# A nanobody against a bacterial cupin domain

The target is a bacterial protein containing a cupin type-2 domain, a compact barrel of beta strands. The nanobody sits on a set of these strands and their adjoining loops, where hydrophobic side chains lie among charged ones.

Target sequence: MTEGAMRLQAMATLLMENDRVRVWRYDFEPGAETGWHVHGHEYVITTLTDCALVLELPDGERRESFIPSGSAYSRPKGTEHNVINGGPAPMSFVEVELKDA

Starting nanobody: QVQLQESGGGLEQAGDSLRLSCAASGLTVNIILDGWFRQAPGKEREFVAYIRWSDGATYYTNSVKGRFTISRDNAKNTVYLQMNSLKPEDTAVYYCARAGRSSDSSGPEGDFYWGQGTQVTVSS

Co-folded model of the target and the binder:
Amino acid sequence: MTEGAMRLQAMATLLMENDRVRVWRYDFEPGAETGWHVHGHEYVITTLTDCALVLELPDGERRESFIPSGSAYSRPKGTEHNVINGGPAPMSFVEVELKDA
Amino acid sequence: QVQLQESGGGLEQAGDSLRLSCAASGLTVNIILDGWFRQAPGKEREFVAYIRWSDGATYYTNSVKGRFTISRDNAKNTVYLQMNSLKPEDTAVYYCARAGRSSDSSGPEGDFYWGQGTQVTVSS
Repeated sequence: MTEGAMRLQAMATLLMENDRVRVWRYDFEPGAETGWHVHGHEYVITTLTDCALVLELPDGERRESFIPSGSAYSRPKGTEHNVINGGPAPMSFVEVELKDA
Repeated sequence: QVQLQESGGGLEQAGDSLRLSCAASGLTVNIILDGWFRQAPGKEREFVAYIRWSDGATYYTNSVKGRFTISRDNAKNTVYLQMNSLKPEDTAVYYCARAGRSSDSSGPEGDFYWGQGTQVTVSS
């Protein structure tokens, strides 16, 4: 991983979308990140690999957590963060945005 | 409350080997993994290696693959990091870490519990 002026970006792939949901796959090399964002919908995450997360949060807070592969959880609309792969290996998860939730 | 205590750090020359130990006590959480992180001066703490509790699978950051080995001794509740072929770039404070779920948690997210750190210094 290079540190200098370059920030690695996660790859987001739109998997499907209808009137009720929008579904993304995210793939992260070690150190890759989503960039700062605010979620416009409640969403569900399902992990495809182990996910060692570094979350950058409002007010400069930073949190580390670990979610095993094959897990699922949800987060509310309005969640604001940058998501970074803090682990030693590539990570992937699926994000299901819930429209009208 | 889990408490983690590292030992085995020290001053080494490039090419040397060193074994770090991490003794855990107070096992009150659902354990997901044991691992090692390191932090060099002026840098963020980085993942080095982990061993998954459920199946013993191991993972390593690329810069240590083939040189470092993580292992666990369940009878001693101790995790080891065998560091071979040390390089000056390995100089850092090494932290033992355990991820576990709170008994209160309804979700899959594990929180990290940290040791106090042990210094490893590798001179050329």

Numbering runs sequentially along each chain, without an antibody scheme. Every structure and binding outcome here is a computer prediction rather than a measurement.

The site centres on the target's strand from Arg62 to Ile67. At the start, the binder's Ile32 and Leu33 in CDR1 touch target Phe66, while CDR3 runs along the strand. The binder's Tyr50 and Arg52 in CDR2 engage target Asp50, and its framework reaches Arg62, Glu64 and the loop around Pro88. Each design is built from the incumbent, the best so far, and compared with it.

## CDR1 and the Phe66 patch

N30D/I32Y, both in CDR1, is predicted to improve binding. Binder position 30 makes no lasting contact before or after, while Tyr32 inherits the isoleucine's contacts with target Phe66 and Pro68. The binder's Ala99 also comes to touch Phe66, and Gly110 gains a backbone hydrogen bond to target Ser65. An aromatic ring plausibly suits a phenylalanine and proline surface, but the edits are not tested apart. Both carry forward.

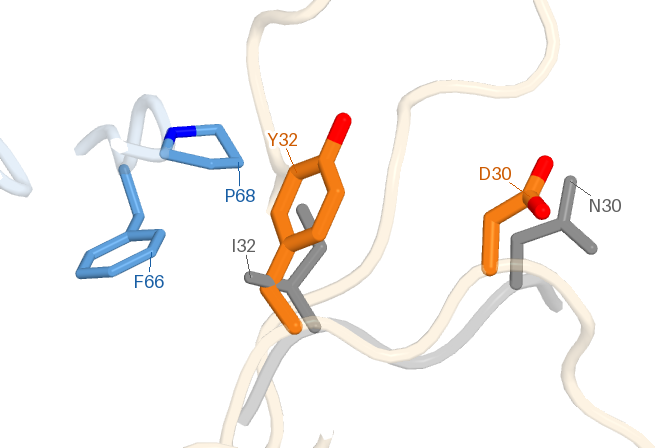
I32Y and N30D with target Phe66 and Pro68; in close-ups, old side chains are gray, new ones orange and target residues blue. Here and below, any dashes link polar atoms that lie close in one sampled model; only those that persist from model to model count as bonds in the text.

L33V/A99R brings a large predicted loss, and the model cannot place the binder with confidence. Both original residues, one in CDR1 and one in CDR3, touch target Phe66. Valine may fall short of that ring, or arginine may crowd it with a long, charged side chain.

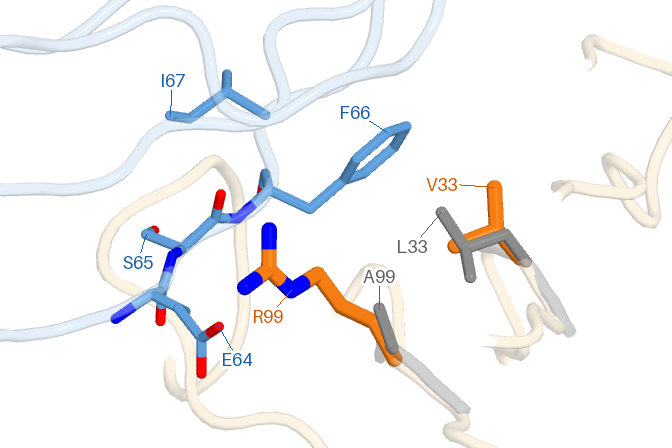
A99R and L33V, with the variant laid onto the earlier design's pose, near target Glu64, Ser65, Phe66 and Ile67.

## CDR3 along the strands

With G107D, the modelled interaction gets much stronger. The binder's Gly107 has no persistent partner, whereas aspartate forms a salt bridge with target Arg75. Nearby, binder Glu109 gains a salt bridge to Arg63 and a hydrogen bond to Ser65, while Gly110 gives up its bond to Ser65. The likely benefit is an acid placed beside a basic part of the target. This design becomes the incumbent.

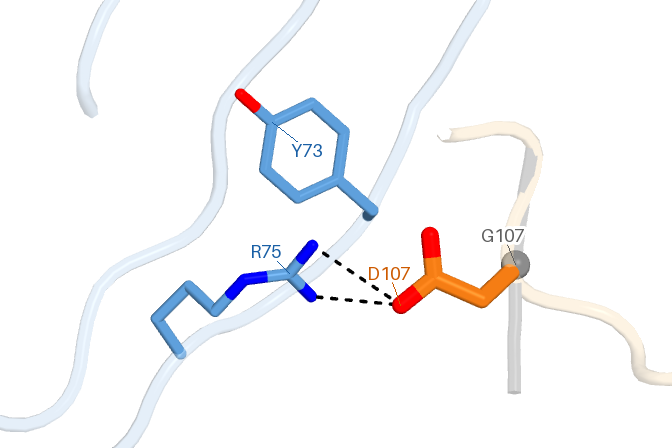
G107D with target Tyr73 and Arg75.

P108H is predicted to impair binding. The binder's proline lies against target Ile67, Ser71, Ala72 and Tyr73. Histidine keeps Ser71 and makes a backbone hydrogen bond with Ala72, but leaves Ile67 and Tyr73, and Asp107 loses its bridge to Arg75. Proline's compact, rigid ring probably both fits this surface and shapes the loop.

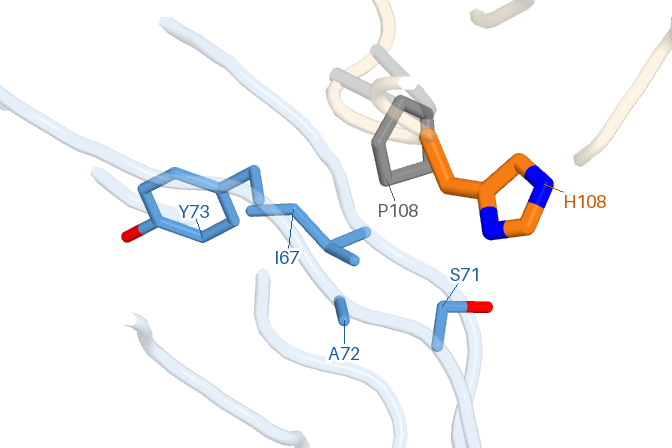
P108H with target Ile67, Ser71, Ala72 and Tyr73.

For G110K, the predicted effect is strongly negative. The binder's Gly110 makes a backbone-to-backbone hydrogen bond with target Phe66, while lysine has no stable contact at all. Its neighbours suffer too, with Pro108 leaving target Ser71 and Ala72 and Glu109 losing its hydrogen bond to Ser65. Glycine's small size or backbone freedom may be what lets the loop lie properly along the strand.

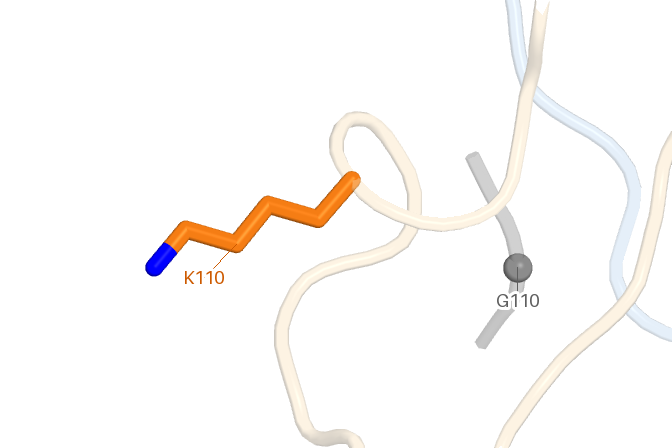
G110K, with the old binder laid onto the new pose and no target residue close enough to draw.

## Where the binder's loops converge

Y50Q/G110A is predicted to be very harmful, and no reliable binding arrangement emerges. The binder's Tyr50 normally hydrogen-bonds to target Asp50 and rests against Phe66 and Pro88. Glutamine can still donate a hydrogen bond but has no ring, and alanine adds a methyl group where CDR3 meets the strand. Either could be responsible.

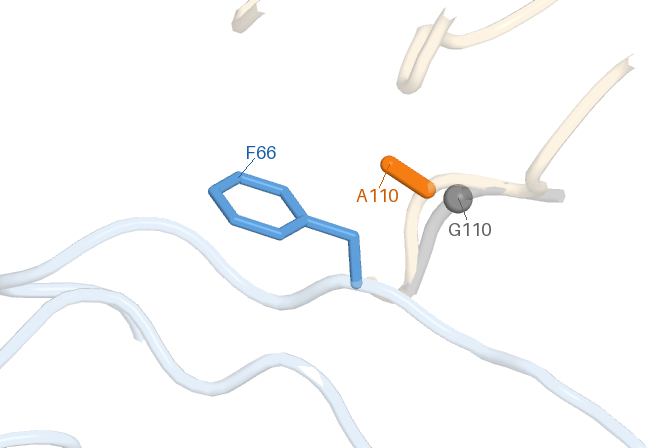
The G110A edit with target Phe66.

Y32H greatly weakens the modelled interaction, leaving the binder's position uncertain. Its Tyr32 covers target Phe66 and Pro68, and histidine offers a smaller, more polar ring. That seems a poor match for a nonpolar patch.

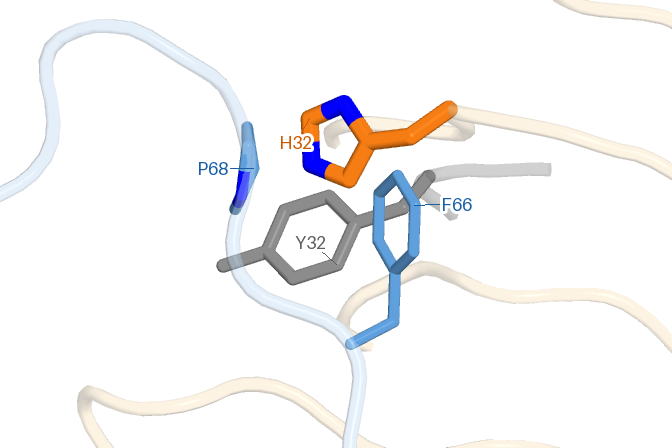
Y32H with target Phe66 and Pro68.

A large predicted loss follows E109P. In the incumbent, the binder's glutamate bridges to target Arg63 and Arg75, hydrogen-bonds to Ser65 and touches Ile67. Proline manages a backbone bond to Ser65 and contacts Ile67 and Tyr73, but cannot pair with an arginine. Binder Pro108 also trades Ile67 and Ser71 for Leu55, and Tyr50 loses its bond to target Asp50. Both the missing charge and the altered backbone probably matter.

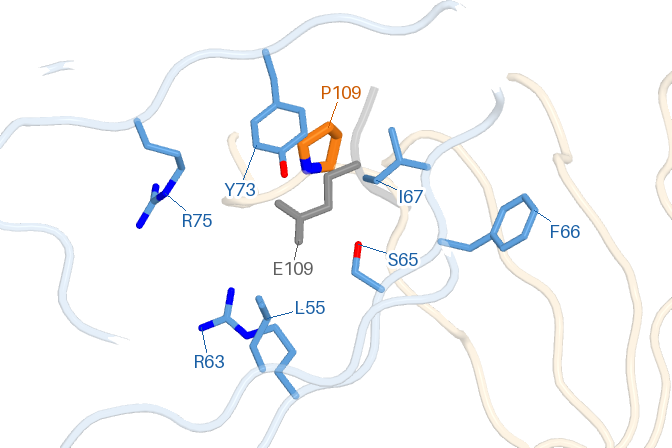
E109P with target Leu55, Arg63, Ser65, Phe66, Ile67, Tyr73 and Arg75.

E109T/G110Q is predicted to impair binding severely. The binder's Thr109 retains only the contact with target Ile67, giving up the salt bridges and Ser65. Gln110 preserves the backbone bond to Phe66 and adds contact with that residue, but binder Tyr50 loses both Phe66 and its hydrogen bond to target Asp50. The result fits a need for acid at 109, though the glutamine may share the blame.

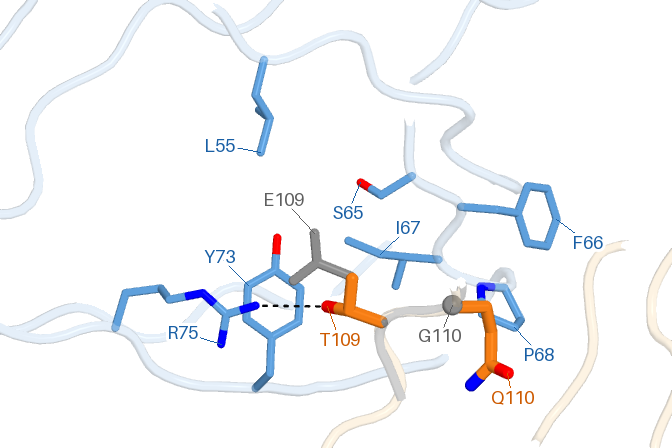
E109T and G110Q with target Leu55, Ser65, Phe66, Ile67, Pro68, Tyr73 and Arg75.

The modelled interaction also gets much weaker with R52K/G110F. The binder's Lys52 keeps the salt bridge to target Asp50, and Phe110 keeps the backbone bond while gaining contact with Phe66 and Pro68. Binder Tyr32 picks up a hydrogen bond to Asp50, and Ala99 loses Phe66. These contacts do little to explain so large a drop, and neither edit can be singled out.

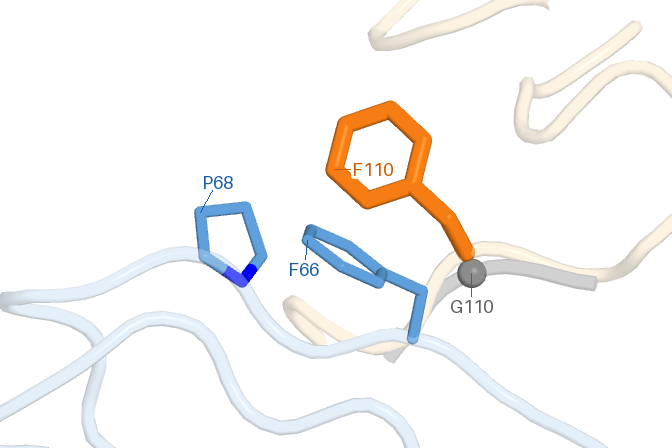
The G110F edit with target Phe66 and Pro68.

Y50D/P108L gives a large predicted loss, with no trustworthy model of the complex. An aspartate at binder position 50 removes the ring from target Phe66 and Pro88 and would face the like charge of the target's own Asp50. Leucine at 108 remains hydrophobic but lacks proline's backbone constraint. The separate costs are unknown.

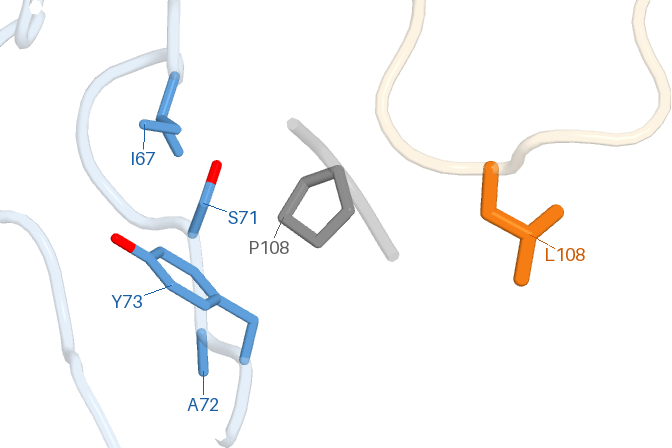
The P108L edit, with the variant laid onto the earlier design's pose, near target Ile67, Ser71, Ala72 and Tyr73.

The predicted effect of Y32P/Y50F is sharply negative, and the binder again has no dependable placement. Proline takes away the CDR1 ring over target Phe66 and Pro68 and may distort the loop. Phenylalanine lacks only the hydroxyl that can bond to target Asp50, but this pairing cannot tell us what that hydroxyl is worth.

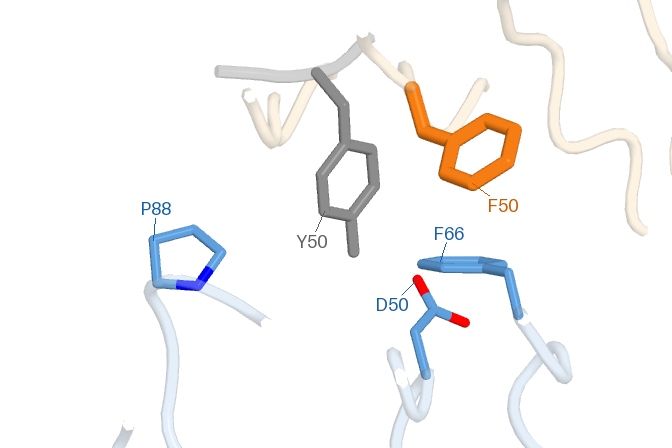
The Y50F edit with target Asp50, Phe66 and Pro88.

P108L/G110R is predicted to do great harm to binding, and the model settles on no convincing complex. Together the edits replace the binder's proline beside target Ile67 and its glycine beside Phe66. Losing both distinctive backbones may well change the path of CDR3, and the added positive charge could sit badly near the target's arginines.

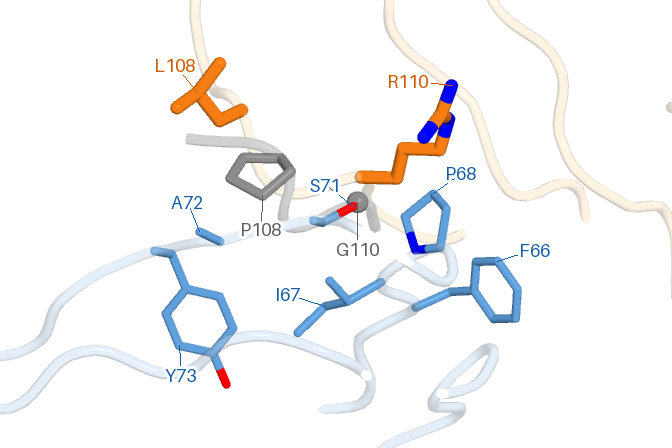
P108L and G110R with target Phe66, Ile67, Pro68, Ser71, Ala72 and Tyr73.

## CDR1 and CDR2 beside Phe66 and Asp50

L33I yields a predicted gain. The binder's isoleucine touches target Phe66 just as leucine does, and Tyr50 now rests against target Asp50 as well as hydrogen-bonding to it. Moving the side chain's branch point may let these residues fit together better, though the contacts offer little further explanation. The edit joins the incumbent.

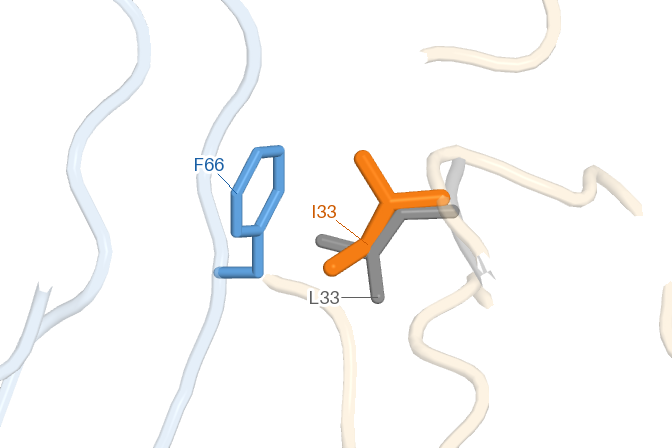
L33I with target Phe66.

Y50S is predicted to impair binding heavily, and the binding geometry becomes uncertain. Serine retains a hydroxyl, but is probably too short to reach target Asp50 or fill the space by Phe66 and Pro88. Made alone, this edit shows that the predictions depend on the binder's Tyr50, as the paired edits could only suggest.

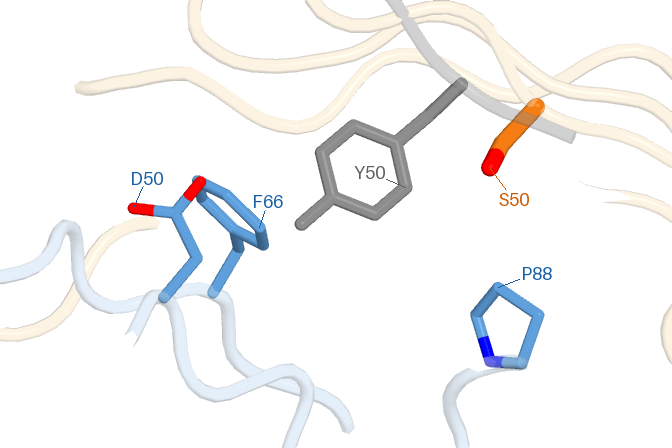
Y50S with target Asp50, Phe66 and Pro88.

With Y32F, the modelled interaction gets weaker. The binder's phenylalanine still touches target Phe66 and Pro68, so the contacts do not reveal what the tyrosine hydroxyl contributes. The penalty is milder than for histidine, consistent with a large, mostly nonpolar ring doing much of the work.

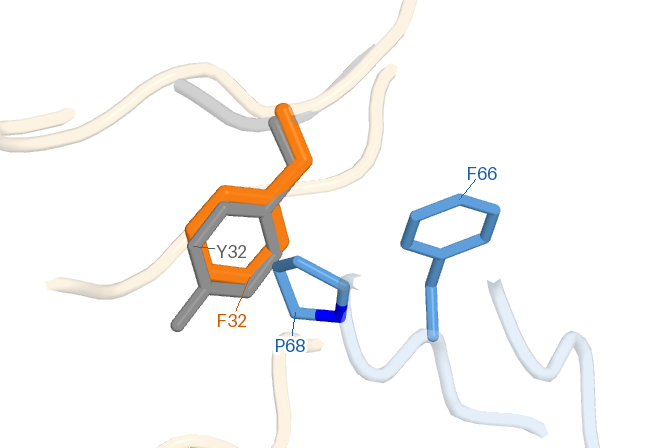
Y32F with target Phe66 and Pro68.

R52Y produces a large predicted loss. The binder's arginine forms a salt bridge with target Asp50, whereas tyrosine simply lies against Asp50 and Phe66. Binder Tyr50 loses its hydrogen bond to that aspartate, and in the framework Phe47 leaves target Ala52 and Gly87 as Tyr59 meets Pro88 and Ala89. The charge pair apparently helps hold this side of the interface in position.

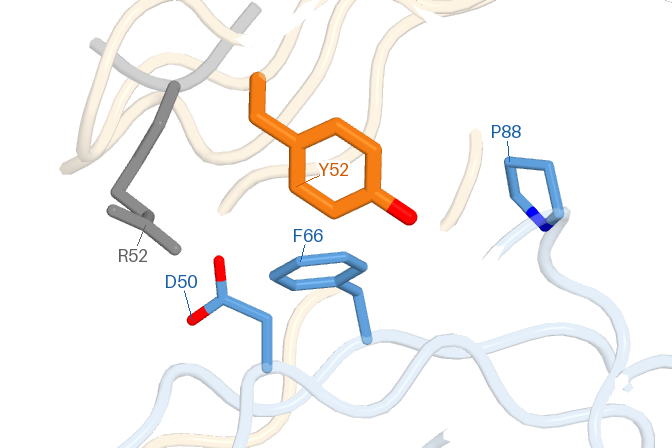
R52Y with target Asp50, Phe66 and Pro88.

## CDR3 over Ile67 and Tyr73

For P108G, the predicted effect is strongly negative. The incumbent's proline touches target Ile67, Ser71 and Tyr73, while glycine offers just a backbone hydrogen bond with Ala72. Binder Asp107 gains contact with Tyr73, but that does not compensate. A more flexible loop with less nonpolar surface is the likely cause.

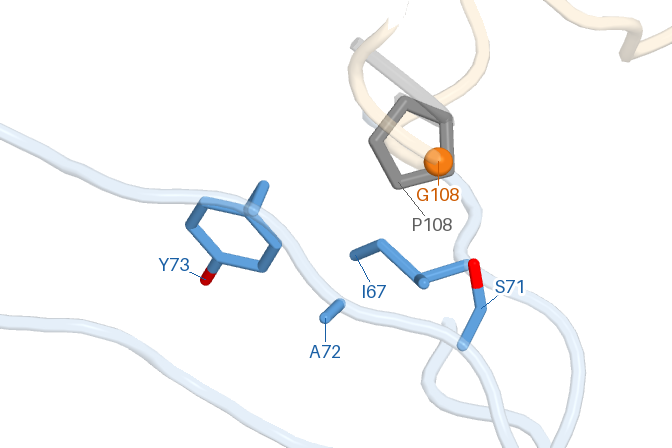
P108G with target Ile67, Ser71, Ala72 and Tyr73.

P108Y, too, is predicted to be very harmful. Like histidine, the binder's tyrosine keeps target Ser71 and bonds to the Ala72 backbone while losing Ile67 and Tyr73, and Asp107 again meets Tyr73. Small and large replacements thus end up in a similar arrangement, which suggests that proline's particular shape matters more than bulk.

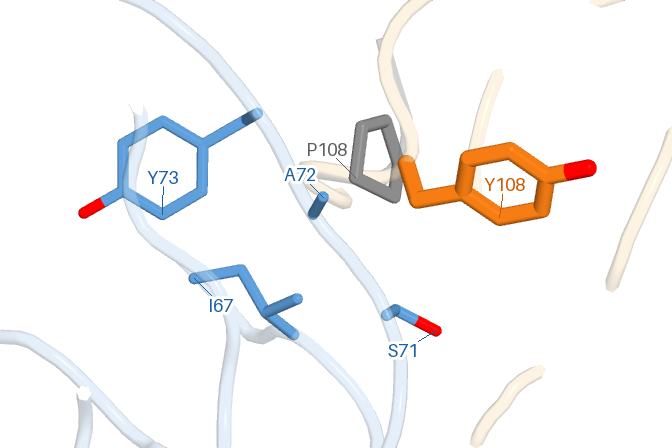
P108Y with target Ile67, Ser71, Ala72 and Tyr73.

## What the target asks of a binder

The best design carries N30D/I32Y/L33I/G107D. It is predicted to bind much more strongly than the starting nanobody, and its interface is modelled with confidence.

Final nanobody: QVQLQESGGGLEQAGDSLRLSCAASGLTVDIYIDGWFRQAPGKEREFVAYIRWSDGATYYTNSVKGRFTISRDNAKNTVYLQMNSLKPEDTAVYYCARAGRSSDSSDPEGDFYWGQGTQVTVSS

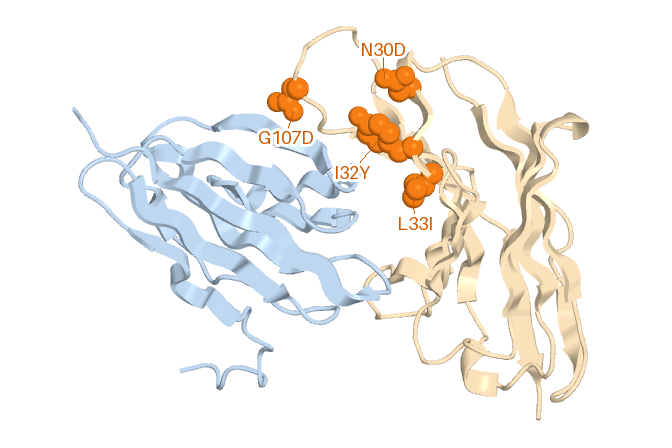
The final complex, with the target pale blue, the binder pale orange and side chains that differ from the start as orange spheres.

The predictions favor a close, largely hydrophobic surround for target Phe66. On the binder, that means tyrosine at 32 in preference to phenylalanine or histidine, isoleucine at 33 over leucine, and tyrosine at 50, with Ala99 and Phe112 also in contact. Target Asp50 is best served by the hydroxyl of binder Tyr50 together with the positive charge of Arg52.

In CDR3, the predictions favor acids at 107 and 109 facing target Arg75, with Glu109 also bonding to Ser65. Proline at 108 suits the Ile67 and Tyr73 surface, and glycine at 110 pairs with the Phe66 backbone. Framework Arg45 and Trp114 meet target Glu64, and Phe47 meets Pro88, although edits at these binder positions are untested.

The changes to avoid, on these predictions, are shrinking the binder's Tyr50, removing the charge at 52 or 109, and replacing Pro108. Every design that gives position 110 a side chain also fares much worse, though only lysine is tried alone. Extra contacts there, or a new backbone bond at 108, do not make up for losing the original fit.